# Side-chain changes in a nanobody directed at FliT

A glutamate stands out on the helical face of the target, the flagellar protein FliT from the PVC group: it places a negative charge beside a run of aliphatic side chains, in a site otherwise rich in arginine. None of the nanobodies described here has been made or assayed, so all structures and binding outcomes are computed.

Target sequence: MSDQEIIAVLVKERERCRQLVQLYQSLRAARDQGALPDPEVLQTANRILTQVLTHIRDLPRKPSTSLDTEDNRQEARRLLREIGDLLERAIVAERETRERATPKPAPPAGAVMNRAMRMYAGT

Starting nanobody: EVQLVESGGGQVETGGSLRLSCQASGSVSSIRLTAWFRQRPGKEREFVATIGSRSGSATYGSSVKGRFTISRDNAKSTVYLQMNSLKPEDTAVYYCYAFIEYDQSWGQGTQVTVSS

The predicted pose of the binder on its target:
């Protein structure tokens, strides 16, 4: 597996991590509107987490130290740092989804609709 | 570098409980999250639980949610998996995993066998 192929795996896994964060953020937004968590979305999120950690584990070389050039090692370190940041965000977001079991009073109708739409669009 | 050593595996009857331990050594301050995975006979490795090093937040696989609890003892650099209400389908090799700043580490695995 070439340096470019290893870096491409890390780029793909970073994108999976972004998807993971978006899934948990969408569950939180739906819960804030009174919806229960969708079990299939939760199952998809767990599958994505498994894929990220397994695919990085299965790399034939340590990307941070064993790639052929310093430029490629630095790119791999940047990608791994970003992946770590995204994974930590996802774990916090998933916890907030589980811990918010008590229903909340509905917000004022006119303001909620416009703000909620912008929040979904901005993730 | 981080080394992980699992312990606490064994044989237990359906409905029983086990507690797995994962002790980390080396550059333990570099760990960003710790997780448990398992590999059931003839299956691919699957996610069981994870805990964040900074937040202490935990996430669970859907098949174990409500039965398993992951926890951490920072003074001992150890992560635990409390497994309750065990079923035969929980029979697997359980692996500890750490995601590190620029790397990752896996333990050797510990066998859990749940008999009918």

Residues are numbered sequentially along each chain, not by an antibody scheme, which makes this glutamate Glu88. Every change is in the binder, and each variant is compared with the reference, the best design up to that point.

## 1. Arg32Pro and Glu101Gly

In CDR1, Arg32 forms salt bridges with target Asp85 and Glu88 and a hydrogen bond to the backbone of target Arg81. Glu101, in CDR3, pairs with the charge of that same arginine. With Arg32Pro and Glu101Gly, the binder may well bind less avidly, according to the prediction.

Pro32 finds no lasting contact, and Gly101 only grazes the target. Binder Ser53 gains hydrogen bonds to target Glu88, but binder Arg54 loses its salt bridge there. The lost charge pairs are a likely cause, although the two changes cannot be separated.

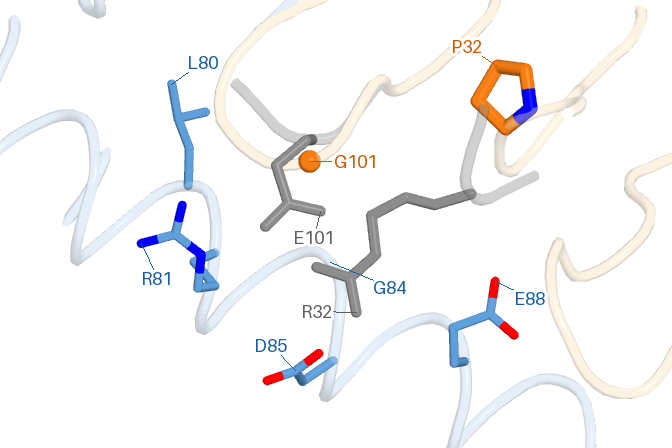
Arg32Pro and Glu101Gly are shown with old side chains in gray, new ones in orange, and target Leu80, Arg81, Gly84, Asp85 and Glu88 in blue. Each close-up shows one of several predicted models, with close polar atoms joined by dashes; the text follows the consensus of the predictions, so the two can differ.

## 2. Arg32Leu

Here the arginine that pairs with target Asp85 and Glu88 is replaced alone. Arg32Leu appears detrimental to predicted binding. Leucine rests against target Gly84 and Glu88 but makes neither the salt bridges nor the hydrogen bond, which suggests that nonpolar contact is a poor substitute for positive charge on this acidic patch.

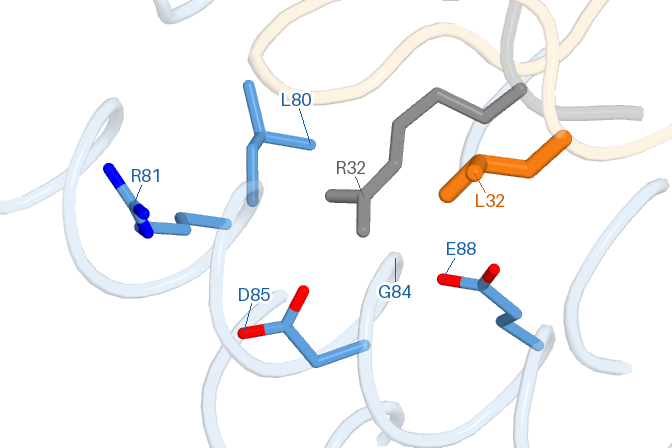
Arg32Leu is shown beside target Arg81, Gly84, Asp85 and Glu88.

## 3. Arg32His and Tyr102Ala

The salt-bridging Arg32 becomes histidine, while alanine replaces CDR3 Tyr102, which lies against target Arg77. In this model, the pair appears to leave the binder worse at binding.

His32 hydrogen-bonds to the backbone of target Gly84 but forms no salt bridge, as expected of a shorter, mostly neutral side chain. Ala102 keeps a backbone hydrogen bond to target Ser64 and no longer reaches Arg77. Either loss could contribute.

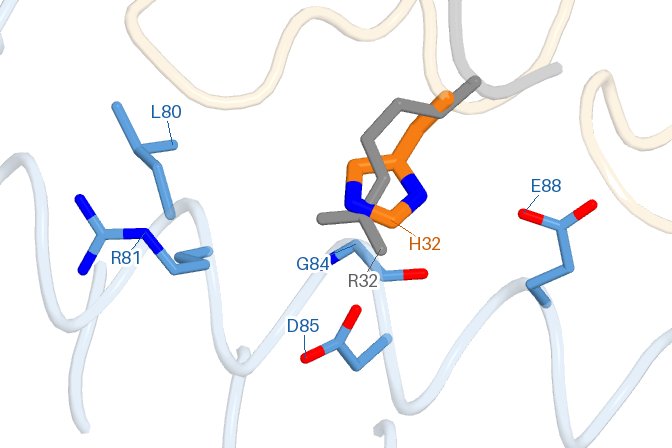
Arg32His is shown with target Arg81, Gly84, Asp85 and Glu88.

## 4. Gln104Leu

Gln104 of CDR3 lies against target Ile56 and Arg57 and hydrogen-bonds to their backbone. As far as predicted binding goes, Gln104Leu is neutral, and the reference keeps its glutamine. Leucine retains the contact with Ile56, and its own backbone bonds to target Lys62, perhaps offsetting the loss of the amide.

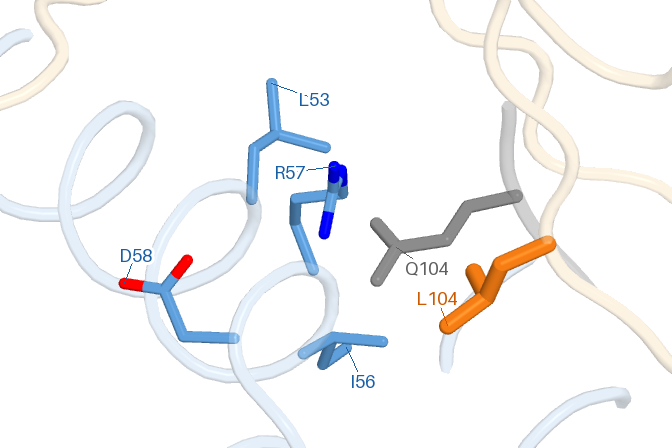
Gln104Leu appears alongside target Leu53, Ile56, Arg57 and Asp58.

## 5. Leu33Val

Leu33, in CDR1, spans the hydrophobic target residues Leu87 and Ile91. Computed affinity after Leu33Val stands below that of the reference. Valine still touches Ile91 but misses Leu87. Since both side chains are aliphatic, the difference is probably one of reach.

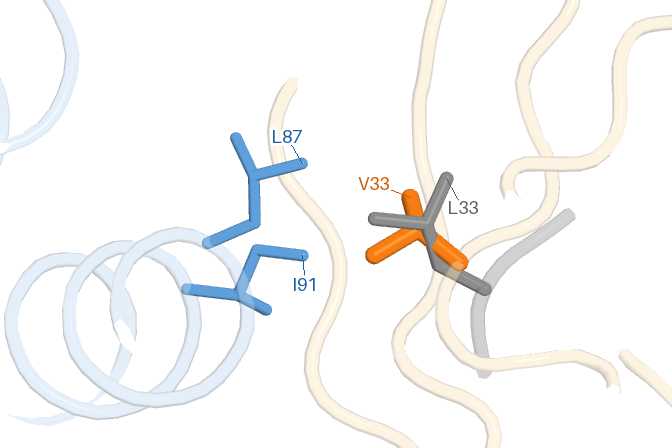
Leu33Val is drawn with target Leu87 and Ile91.

## 6. Arg32Leu and Thr59Gln

Leucine again replaces the arginine at the acidic patch, now together with a change at CDR2 Thr59, which only brushes target Tyr24, Asn46, Ile91 and Glu94. The binder bearing Arg32Leu and Thr59Gln is predicted to hold the target far worse than the reference does.

Gln59 hydrogen-bonds to target Tyr24 and Asn46, but Leu32 touches only target Gly84, and binder Arg54 loses its salt bridge to target Glu88. Because Arg32Leu alone costs less, the glutamine seems to add harm in this combination despite its new bonds.

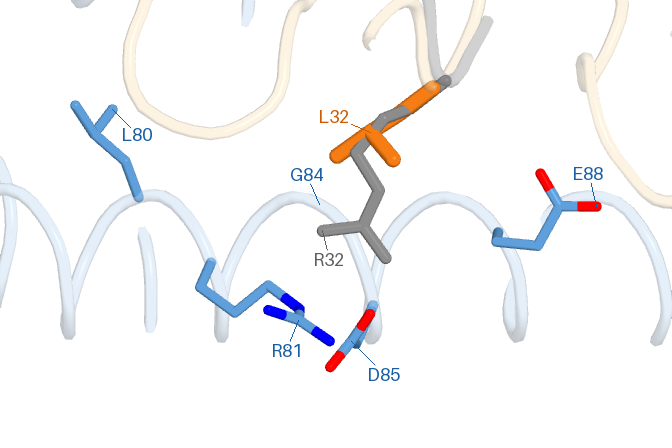
Arg32Leu is drawn near target Leu80, Arg81, Gly84, Asp85 and Glu88.

## 7. Ser57Ala and Ile100Leu

Ser57 of CDR2 sits against target Ile91 and Arg95, hydrogen-bonding to the latter, whereas Ile100 of CDR3 has no stable contact with FliT. With Ser57Ala and Ile100Leu, the modelled binder may well bind more avidly, and both changes enter the reference.

Ala57 gives up the hydrogen bond and adds contact with target Val92, while Leu100 stays out of the interface. A methyl group may suit this nonpolar surface, or the leucine may act indirectly on CDR3; the contacts do not settle which.

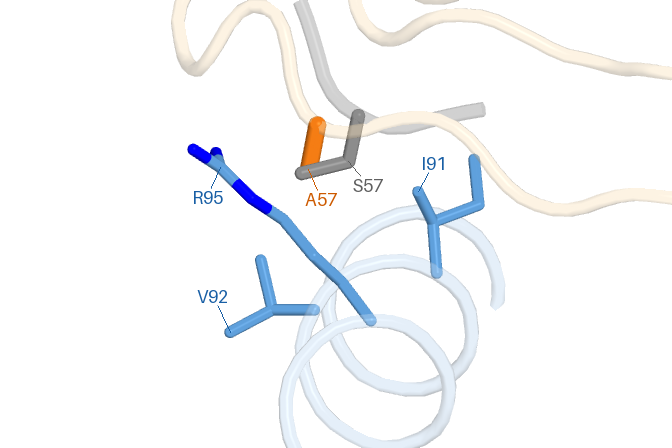
Ser57Ala is shown with target Ile91, Val92 and Arg95.

## 8. Gly52Arg

Gly52, in CDR2, has no side chain and no persistent contact with the target. Gly52Arg appears severely detrimental to predicted binding. The variant cannot be placed reliably on FliT, so no contacts explain the result. Arginine may simply be too long for the space, even with target Glu88 nearby.

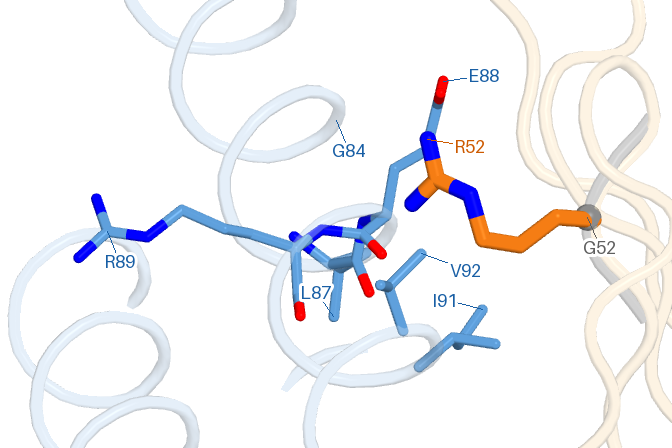
Gly52Arg, with the variant superimposed on the reference pose, is shown near target Gly84, Leu87, Glu88 and Ile91.

## 9. Gly52Trp and Asp103Gln

The same non-contacting glycine becomes tryptophan, and glutamine replaces CDR3 Asp103, which forms a salt bridge with target Lys62. In this model, the two changes appear to leave the binder much worse at binding.

Trp52 lies across target Leu87, Glu88 and Ile91, while binder Leu33 loses its contact with Leu87 and binder Ala57 its contact with Ile91. Gln103 forfeits the salt bridge and scarcely meets the target. Crowding by the indole and the missing charge are both plausible causes.

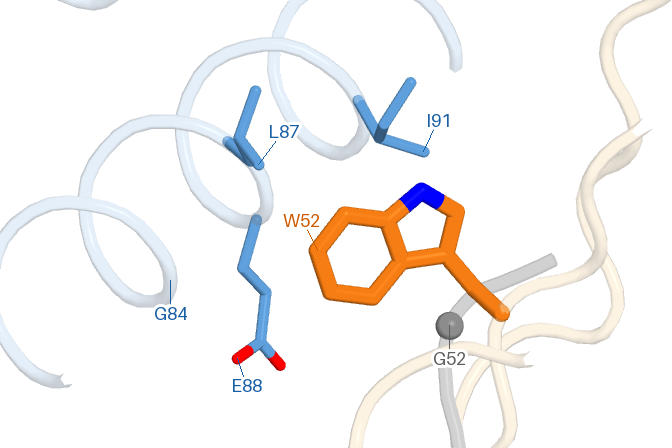
Gly52Trp is shown beside target Gly84, Leu87, Glu88 and Ile91.

## 10. Phe99Met

In the current reference, Phe99 of CDR3 contacts target Leu53, Ile83, Gly84 and Leu87, a nonpolar surface shared between helices. As far as predicted binding goes, Phe99Met is beneficial, and it is carried forward.

Met99 touches target Ile56 and Leu87, and binder Gln104 gains hydrogen bonds to the target backbone at Leu59, Pro60 and Arg61. A flexible thioether may fit here more easily than a rigid ring, allowing CDR3 to settle against the target loop.

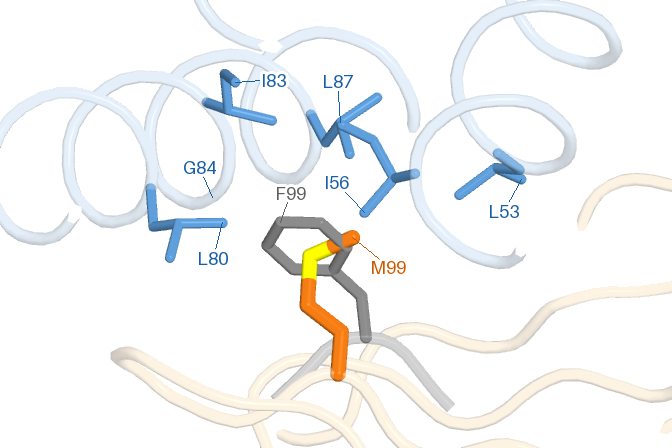
Phe99Met appears among target Leu53, Ile56, Leu80, Ile83, Gly84 and Leu87.

## 11. Ser55Ile

Ser55, in CDR2, hydrogen-bonds through its backbone to target Arg95. Predicted affinity after Ser55Ile stands level with that of the reference, so the change is not kept. Isoleucine touches target Val92 instead, and the backbone of binder Ala58 bonds to target Arg98. The gains and the loss seem to balance.

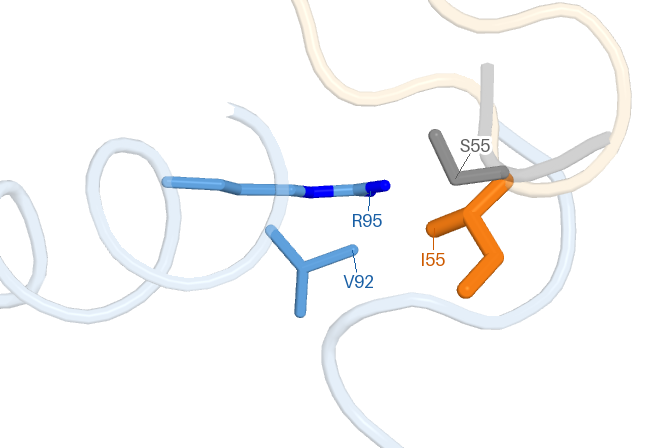
Ser55Ile is drawn with target Val92 and Arg95.

## 12. Gln104Trp

Gln104 now hydrogen-bonds to the target backbone at Ile56, Leu59, Pro60 and Arg61. The binder bearing Gln104Trp is expected to adhere less well than the reference.

Tryptophan lies against target Ile56, Arg57, Lys62 and Pro63 without any of those bonds, and the nanobody shifts on the target. Given that leucine is tolerated in the starting design, bulk may matter here as well as the lost hydrogen bonding.

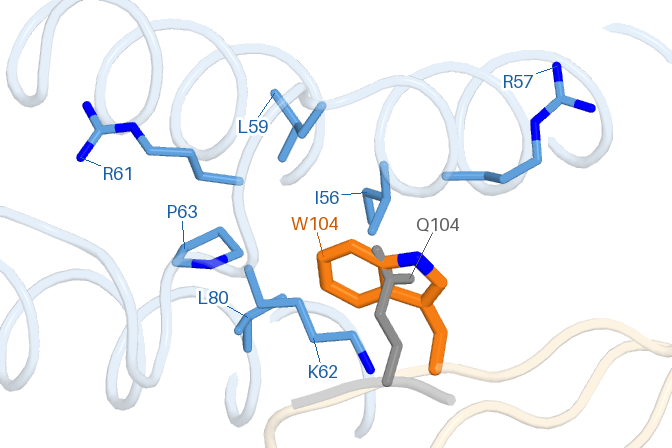
Gln104Trp is shown with target Ile56, Arg57, Leu59, Arg61, Lys62 and Pro63.

## 13. Glu101Leu and Tyr102Gln

Glu101 pairs with target Arg81, while Tyr102 rests on target Arg77 and Arg81 and bonds through its backbone to target Ser64. With Glu101Leu and Tyr102Gln, the prediction is that the binder may well bind less avidly.

Leu101 hardly reaches the target, and Gln102 keeps the arginine contacts but not the bond to Ser64. Binder Gln104 also loses its hydrogen bonds to the target loop. The pair probably loosens this stretch of CDR3, though neither change can be singled out.

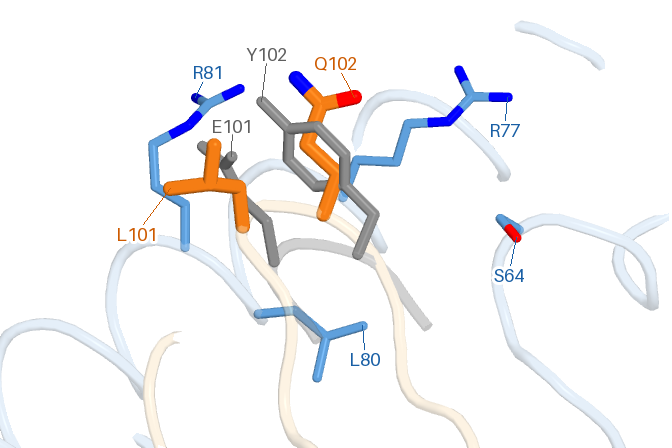
Glu101Leu and Tyr102Gln appear with target Ser64, Arg77, Leu80 and Arg81.

## 14. Asp103Tyr

Asp103 currently lies against target Lys62 and hydrogen-bonds to target Ser64, including its backbone. Asp103Tyr appears strongly detrimental to modelled binding.

Tyrosine only skims Ser64, and binder framework residues Phe37 and Arg45 lose their packing against target Arg57. A compact carboxylate presumably suits the hydrogen-bond donors and positive charge of this loop in a way that a large, neutral ring cannot.

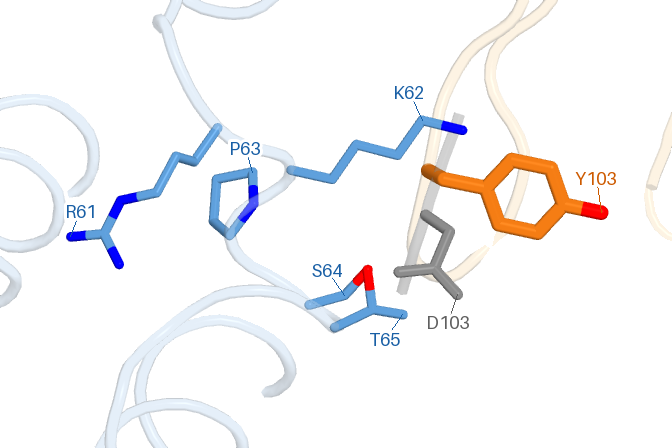
Asp103Tyr is drawn beside target Arg61, Lys62, Pro63, Ser64 and Thr65.

## 15. Ala57Ser

This change restores the original serine where Ala57 touches target Ile91, Val92 and Arg95. In this model, Ala57Ser appears to leave the binder no better or worse at binding, and alanine stays.

Serine regains the hydrogen bond to Arg95 and loses Val92, apparently an even trade. This hints that Ile100Leu contributes to the gain in variant 7, although the background now differs by Phe99Met.

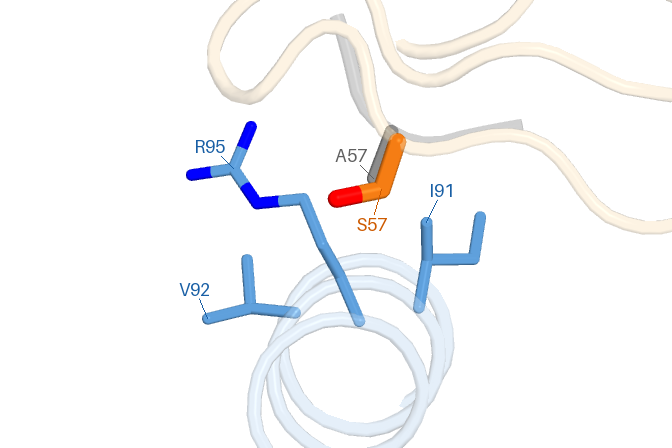
Ala57Ser is shown with target Ile91, Val92 and Arg95.

## 16. Gly52Val

Gly52, still without a steady partner on the target, receives a short, branched side chain. As far as computed binding goes, Gly52Val is beneficial, and the variant becomes the reference.

Val52 nestles against target Glu88 and Ile91. Binder Thr59 also gains contact with Ile91 and a hydrogen bond to target Glu94, although binder Leu33 parts from target Leu53. Valine probably fills a gap that glycine leaves empty and that is too small for arginine or tryptophan.

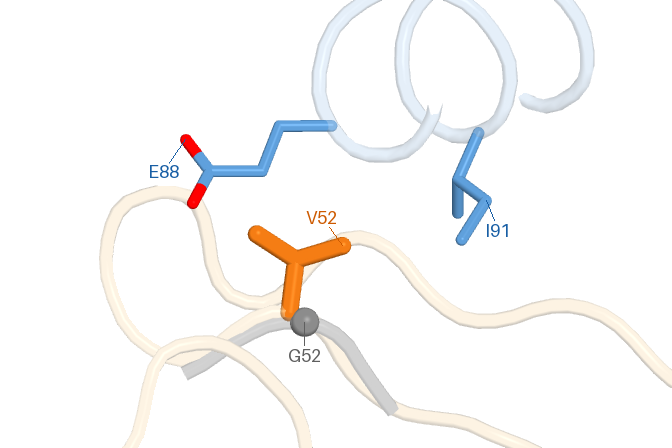
Gly52Val is drawn with target Glu88 and Ile91.

## 17. Tyr97Leu

Tyr97, at the start of CDR3, lies against target Arg57. Predicted affinity after Tyr97Leu stands below that of the reference.

Leucine also touches Arg57, so the contacts at this position explain little. Nearby, binder Met99 exchanges target Ile56 for Ile83, and binder Gln104 loses its bond to the Arg57 backbone. The aromatic ring may help to position these neighbors.

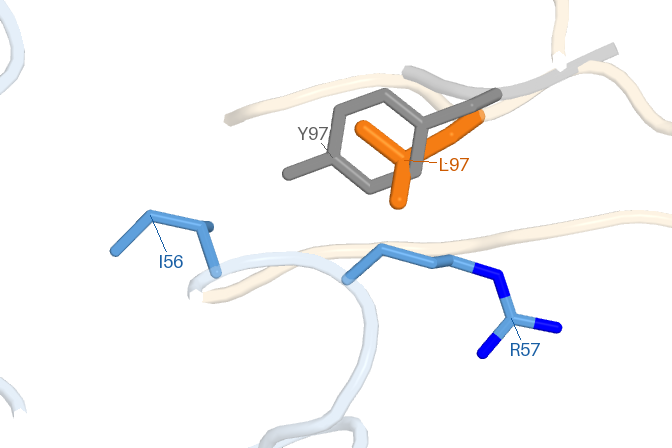
Tyr97Leu is shown beside target Ile56 and Arg57.

## The resulting design and the preferences of FliT

The best design overall is variant 16, which carries Gly52Val, Ser57Ala, Phe99Met and Ile100Leu. It is predicted to bind far better than the starting nanobody, and its interface is modelled with confidence.

Final sequence: EVQLVESGGGQVETGGSLRLSCQASGSVSSIRLTAWFRQRPGKEREFVATIVSRSGAATYGSSVKGRFTISRDNAKSTVYLQMNSLKPEDTAVYYCYAMLEYDQSWGQGTQVTVSS

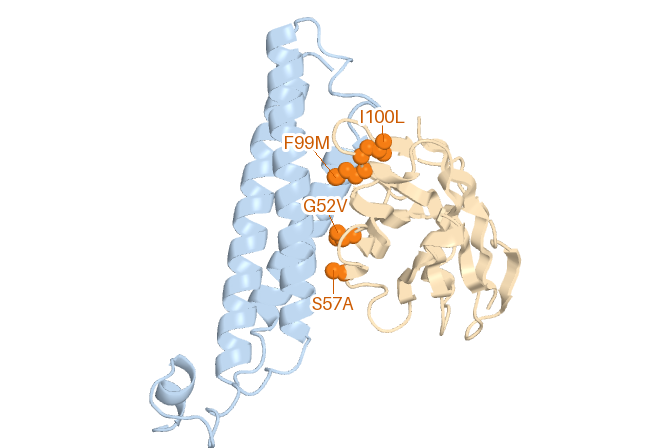
The whole final complex is shown with the target in pale blue, the binder in pale orange, and side chains that differ from the start as orange spheres.

At the acidic patch of target Asp85 and Glu88, the predictions favor arginine at binder position 32, where every variant lacking it fares worse. Along the nonpolar surface of target Ile56, Leu87 and Ile91, they favor hydrophobic binder residues of closely matched size: leucine rather than valine at 33, methionine rather than phenylalanine at 99, and valine at 52. Position 57 accepts alanine or serine, and Leu100 may help indirectly.

For the rest of CDR3, the predictions favor tyrosine at 97 beside target Arg57, and Asp103 and Gln104 as polar partners for the target loop from Leu59 to Ser64. They also favor keeping Glu101 and Tyr102 near target Arg77 and Arg81, although that evidence comes only from paired changes. They argue against removing the charged side chains that complement the target, and against very large residues at binder positions 52, 103 and 104.